Side-chain changes in a nanobody against a CZB domain-containing protein

The target is a CZB domain-containing protein from Cytophagales.

Target sequence: MDKIAKQDLIHAKAKHYVFKSKLRAYLEGSTEVSEAILADHNACVLGKWINEVGKVKYDRYTEIAELDTIHQRIHSTAREIIELKKKGEQKAIEAKMTTVNKIGGEIIEKIDELSDRLSEGTI

Starting nanobody: QVQLVETGGGLVQAGGSLRLSCAASGRSISKYAMAWFRQAPGTEREFVALISYDGNIEYADSVKGRFVISRDNDKNMAYLQMNSLKSEDTAIYYCGASRSWFDDFLRNPDSYRYWGQGTQVTVSS

Predicted complex (target, then binder):
Amino acid sequence: MDKIAKQDLIHAKAKHYVFKSKLRAYLEGSTEVSEAILADHNACVLGKWINEVGKVKYDRYTEIAELDTIHQRIHSTAREIIELKKKGEQKAIEAKMTTVNKIGGEIIEKIDELSDRLSEGTI
Amino acid sequence: QVQLVETGGGLVQAGGSLRLSCAASGRSISKYAMAWFRQAPGTEREFVALISYDGNIEYADSVKGRFVISRDNDKNMAYLQMNSLKSEDTAIYYCGASRSWFDDFLRNPDSYRYWGQGTQVTVSS
């Protein structure tokens, strides 16, 4: 895997952790986190990476399309959490956060699968 | 994709000990939370113990002080040492793995994407 591809994948993972930090801050009461960033996968920094880097450079790998789908799903779940928070449904939020945690790990696994594909002959 | 296989179950007298092993393959578990759950007939899966990727450990109150969870990332293994076994510990024990992202919510079985087939532990009086 060349150096540029390795950096691209490191950046994708880092951008995914930005979503984690913003969601946690929102749930803890931060007024600095926009609901739009949580609800809209295209406003998310990982979403921008998928559209501007992933689909441009790596579109021949099915893992990019799969990552895009999984990423949209975590934002769909975040929209549900935002609505539950407005209603004060704390127990339901906790259940949905279990789902977010699972999907968040799945996103990282998909990025790792792409890394394996790009490391042809070294893994 | 991670495959998990539990071993070490069996029949044991009350007060006895067993050690369960969970062998993982497909990926290294070094970045995964590992957990043990159990299920008796007619019940839901019950949390027993977890160990996060960075070594934080939690136990259900019913097993605290009697069970010890551990991991060996070099061997791709997780373990559950069960001491002072009681009839109430009779169940199928399942090993679960979750790719670490949030470490919250790991007591909920829905956090775990990968499961073994389970191993039966039966404690006789």

Nothing here rests on binding measurements; every structure and outcome is a prediction.

The first variant is Phe102Arg in the nanobody's CDR3 (numbering is sequential along each chain), and its predicted affinity is far lower than the starting design's. Phe102 lies against target Lys20, Arg24, Met97 and Asn101, with a backbone hydrogen bond to Asn101. Arginine gives no reliable complex, plausibly because it trades a flat hydrophobic ring for a positive charge beside two basic residues. The starting design remains the running best.

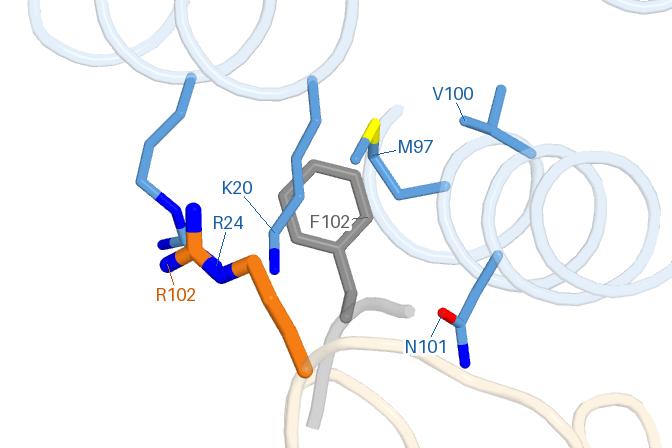
Phe102Arg laid onto the earlier pose, with the old side chain gray, the new one orange, and target residues including Lys20, Arg24 and Met97 blue. Throughout, dashed lines are the polar contacts of just the one model drawn; the text counts only contacts that most of the models share.

Ser111Ala with Tyr114Asp, both in CDR3, is expected to hurt a great deal. Ser111 only grazes target Thr98, Asn101 and Lys102, whereas Tyr114 rests on target Glu109 and hydrogen-bonds to it. Aspartate would put one carboxylate beside another, which makes it the likelier culprit, though the changes are not separated.

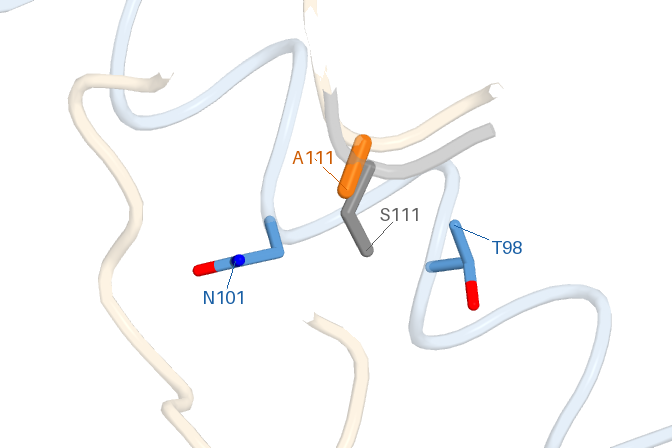
Ser111Ala beside target Thr98 and Asn101.

Combining Trp101His, Phe105Tyr and Asn108Tyr in CDR3 makes the nanobody much less likely to bind, by the model. Trp101 sits among target His16, Tyr17, Phe19, Lys20, Ile74, Val100, Asn101, Gly104 and Ile108, hydrogen-bonding to His16. Phe105 covers target Met97 and Thr98, and Asn108 also meets Thr98. Histidine may be too small and polar for the tryptophan's pocket, and the tyrosines may crowd their sites.

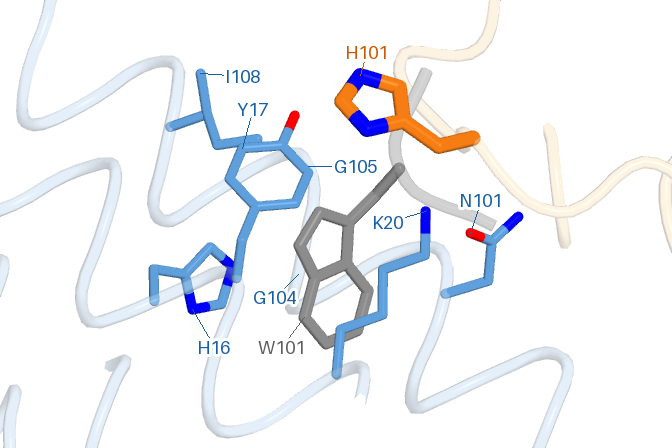
Trp101His on the earlier pose, among target His16, Tyr17, Lys20 and Ile108.

With Tyr32Asp in CDR1 and Phe102Ile, the nanobody is predicted to bind far more weakly. Tyr32 also hydrogen-bonds to target Glu109, so aspartate again replaces a partner with a like charge. Isoleucine keeps position 102 hydrophobic, but its branched shape may fit poorly where a ring lies along target Lys20 and Arg24.

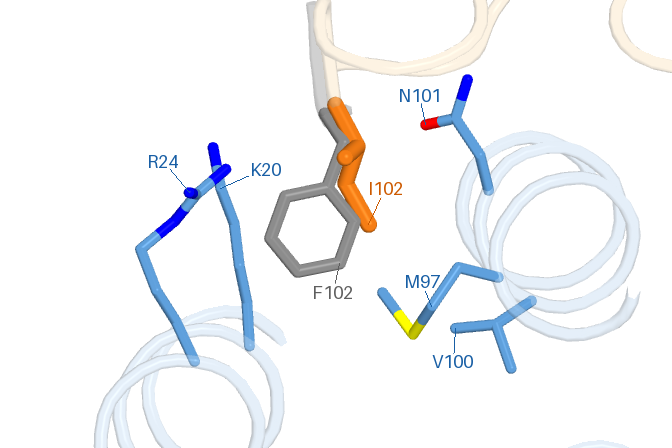
Phe102Ile on the earlier pose, near target Lys20, Arg24 and Met97.

For Trp101Thr, Phe102Tyr and Asp104Asn together, predicted affinity is much lower. No dependable pose emerges, but the original contacts suggest several costs. Threonine would leave much of the tryptophan's pocket empty, tyrosine adds a hydroxyl that needs a partner, and neutral asparagine cannot keep Asp104's salt bridge to target Arg24.

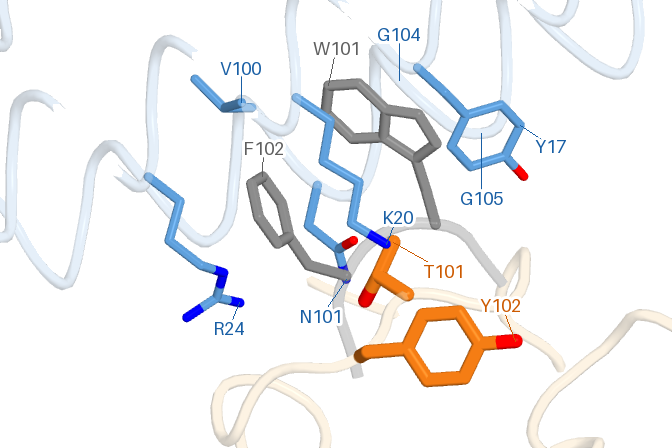
Trp101Thr and Phe102Tyr on the earlier pose, with target Tyr17, Lys20, Arg24 and Asn101.

The CDR3 pair Asp104Ala and Arg113Ala is expected to hurt badly. Asp104 pairs with target Arg24, and Arg113 forms salt bridges with target Glu106 and Glu109. Alanine can do neither job. This suggests that complementary charges matter, without showing which side matters more.

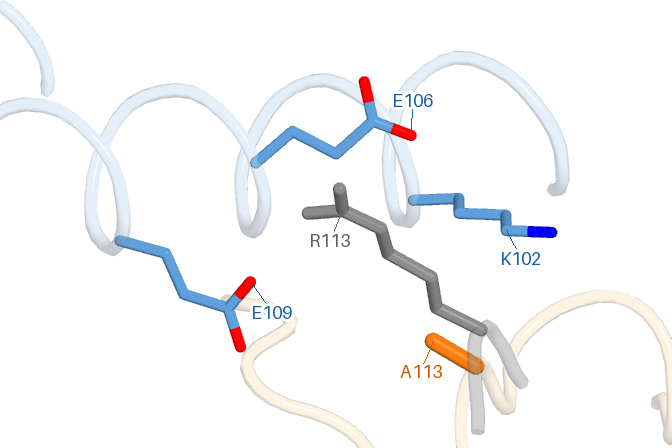
Arg113Ala beside target Lys102, Glu106 and Glu109.

Arg99Gly in CDR3, again with Asp104Ala, gives far lower predicted affinity. Arg99 sits near the like charge of target Lys13, but also lies across target Gly105, Ile108 and Glu109. Glycine gives up that packing and may loosen the loop. Together with the lost bridge to Arg24, this probably outweighs any relief from repulsion.

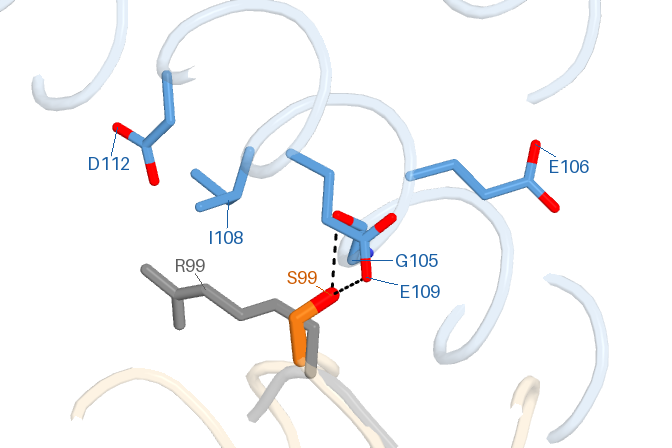
Arg99Gly beside target Gly105, Ile108, Glu109 and Asp112.

A variant with Arg99Ser, Phe105Leu and Asp110Glu is predicted to bind more weakly. Ser99 hydrogen-bonds to target Glu109 and the Gly105 backbone but does not reach Ile108. Leu105 keeps target Met97 and exchanges Thr98 for Asn101, while Glu110 stays at the fringe of the interface.

Elsewhere, nanobody Lys31 gains a salt bridge to target Asp112, nanobody Ser100 gains a hydrogen bond to target Asn101, and Trp101 loses touch with target Val100. The new polar contacts may not repay the lost hydrophobic ones. The starting design is still the running best.

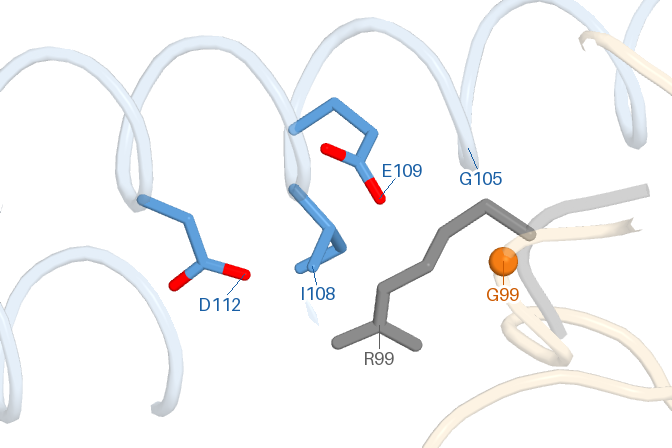
Arg99Ser with target Gly105, Ile108 and Glu109.

Trp101Phe, Phe105Leu and Asn108His together are expected to help, and this variant becomes the running best. Phe101 gives up the hydrogen bond to target His16 and some reach, including Ile74, yet stays against His16, Tyr17, Phe19 and Lys20. It keeps the backbone hydrogen bond to Lys20 and adds one to target Asn101.

Leu105 meets target Met97 and Asn101, His108 stays on target Thr98, and nanobody Ser111 gains a hydrogen bond to Asn101. The loop may settle better around that asparagine, though no single change can take the credit.

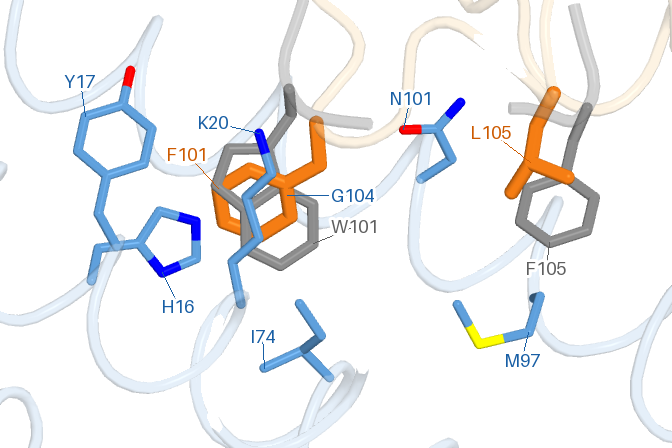
Trp101Phe and Phe105Leu among target His16, Tyr17, Lys20, Met97 and Asn101.

Adding Asp110Asn alone gives higher predicted affinity, so it is carried forward too. Both side chains merely brush target Thr98 and Lys102. The change removes a negative charge while keeping nearly the same shape, but the contacts do not explain the gain.

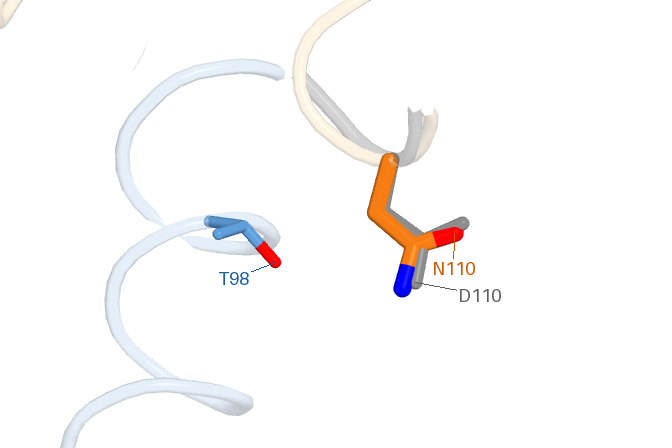
Asp110Asn near target Thr98.

Phe101Leu with Tyr112Arg is much less likely to bind than the running best, by the model. Leucine is hydrophobic but lacks the ring that lies against target His16, Tyr17 and Phe19. Tyr112, in CDR3, has only glancing contact with target Lys102, yet arginine there could repel that lysine. Either change could be responsible.

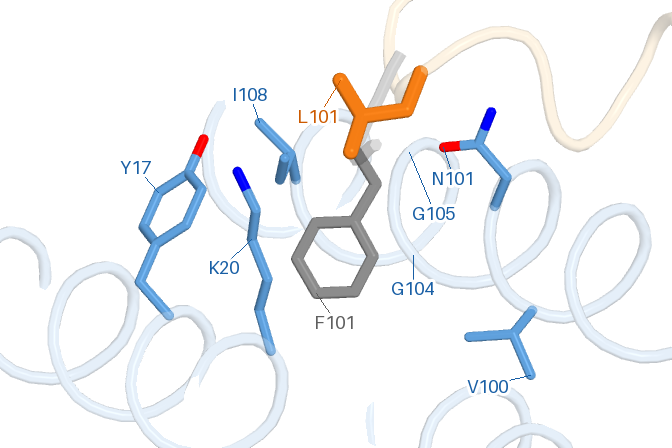
Phe101Leu on the earlier pose, near target Tyr17, Lys20 and Val100.

Predicted affinity for Phe101Val, Phe102Tyr and Asn110Ser together is far lower, and the model cannot place the nanobody with confidence. Valine is probably too short for the pocket at target Tyr17 and Phe19, and the variant also discards the favorable Asn110. Tyrosine at 102 again arrives alongside a small residue at 101, so its own effect is unknown.

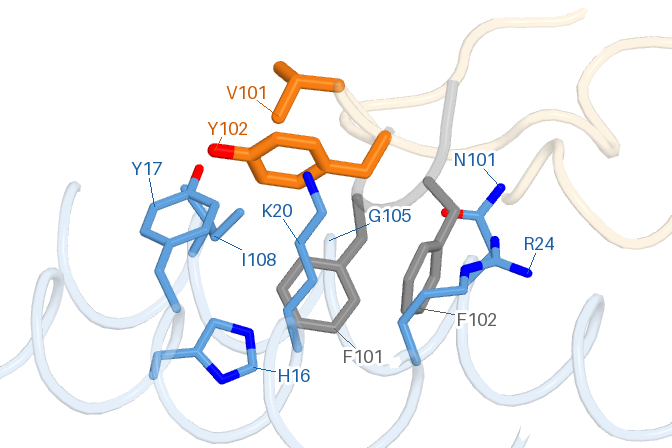
Phe101Val and Phe102Tyr on the earlier pose, with target His16, Tyr17, Lys20 and Arg24.

Arg113Lys by itself leaves predicted affinity about the same, and it is not kept. Lysine still lies against target Lys102 and Glu106 and retains the salt bridge to Glu109, while losing the one to Glu106. That second bridge appears dispensable here.

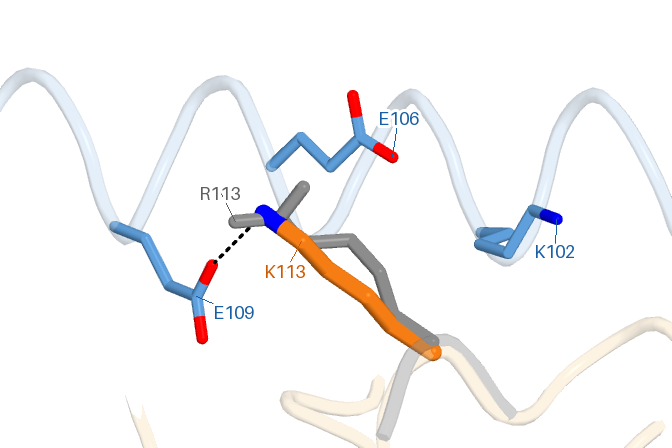
Arg113Lys beside target Lys102, Glu106 and Glu109.

Making Asp104Trp, Asn110Trp and Ser111Trp at once is expected to hurt severely. The changes remove Asp104's salt bridge to target Arg24 and replace the serine that hydrogen-bonds to target Asn101. Three bulky rings probably also crowd the loop against the target helix, although there is no trustworthy pose to confirm it.

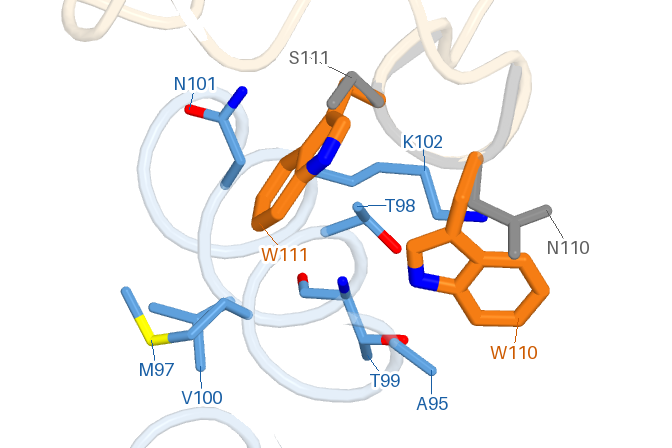
Asn110Trp and Ser111Trp on the earlier pose, near target Thr98, Asn101 and Lys102.

With Arg99Val and Arg113Lys, the nanobody is predicted to bind more tightly, and both changes enter the running best. Val99 keeps the contacts with target Gly105, Ile108 and Glu109 without bringing a charge near Lys13. In the previous running best, Arg99 also forms a salt bridge with target Asp112, a role that nanobody Lys31 now takes over. Lys113 pairs with Glu109.

Since Arg113Lys alone is neutral, valine is the probable source of the gain. Serine and glycine also remove the charge at 99, in variants that fare worse, so keeping hydrophobic contact may matter as well, though those variants carry other changes.

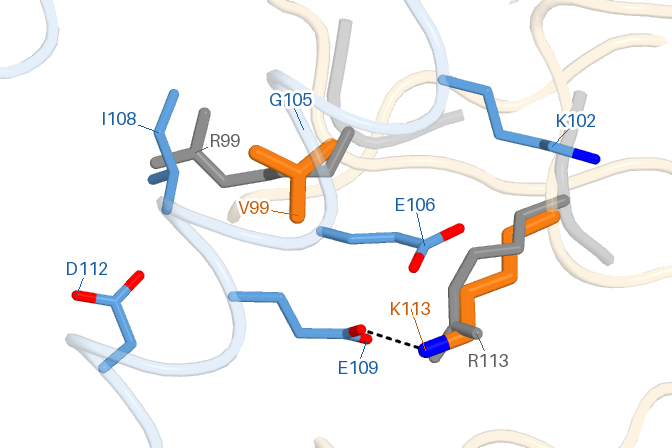
Arg99Val and Arg113Lys with target Gly105, Glu106, Ile108, Glu109 and Asp112.

Ser100Thr with Leu105Lys lowers predicted affinity, and neither is kept. Position 100 in CDR3 hardly engages the target with either side chain. Lys105 gains a salt bridge to target Glu94 but leaves Met97, and nanobody Ser111 no longer rests against target Asn101. A bridge at the edge of the site may be poor compensation for that packing.

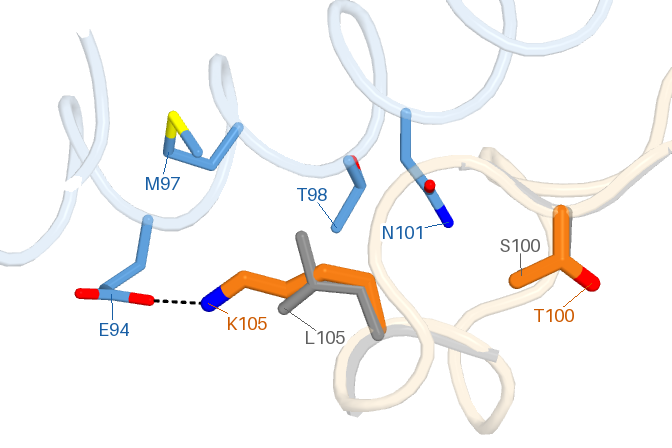
Leu105Lys and Ser100Thr with target Glu94, Met97, Thr98 and Asn101.

The overall best design carries Arg99Val, Trp101Phe, Phe105Leu, Asn108His, Asp110Asn and Arg113Lys, all in CDR3, and its predicted affinity is far higher than the starting design's.

Final nanobody: QVQLVETGGGLVQAGGSLRLSCAASGRSISKYAMAWFRQAPGTEREFVALISYDGNIEYADSVKGRFVISRDNDKNMAYLQMNSLKSEDTAIYYCGASVSFFDDLLRHPNSYKYWGQGTQVTVSS

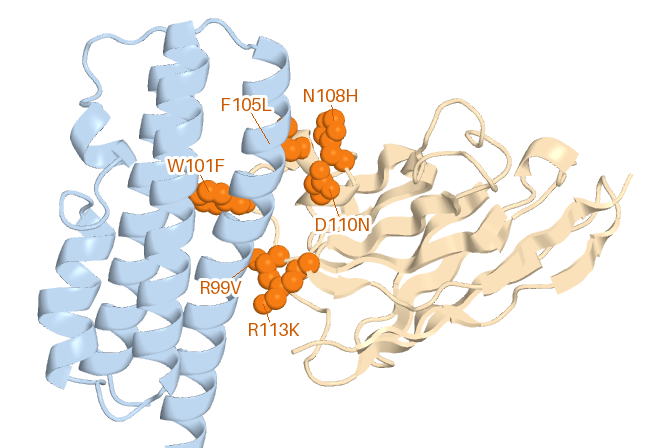
The final complex, with the target pale blue, the nanobody pale orange and the side chains that differ from the start as orange spheres.

Against this helical surface, the predictions favor a hydrophobic CDR3 core. Nanobody position 101 suits an aromatic ring against target His16, Tyr17 and Phe19, with phenylalanine in the best design. Position 102 suits phenylalanine along target Lys20, Arg24 and Met97. Beside them, the predictions favor a compact nonpolar residue such as valine at 99 and a hydrophobic one such as leucine at 105.

Around that core, the favored design matches the target's charges: nanobody Asp104 faces Arg24, Lys31 faces Asp112, Arg27 faces Asp116, and Tyr32, Tyr114 and a lysine or arginine at 113 converge on Glu109. Nanobody Ser111 hydrogen-bonds to target Asn101, His108 covers target Thr98, and asparagine is preferred to aspartate at 110.

The predictions argue against small or nonaromatic residues at nanobody position 101, arginine at 102, acids facing target Glu109, stripping away the charge pairs, and loading the loop with tryptophans. Most of these warnings come from combined changes, so they are firmer for the combinations than for any single residue.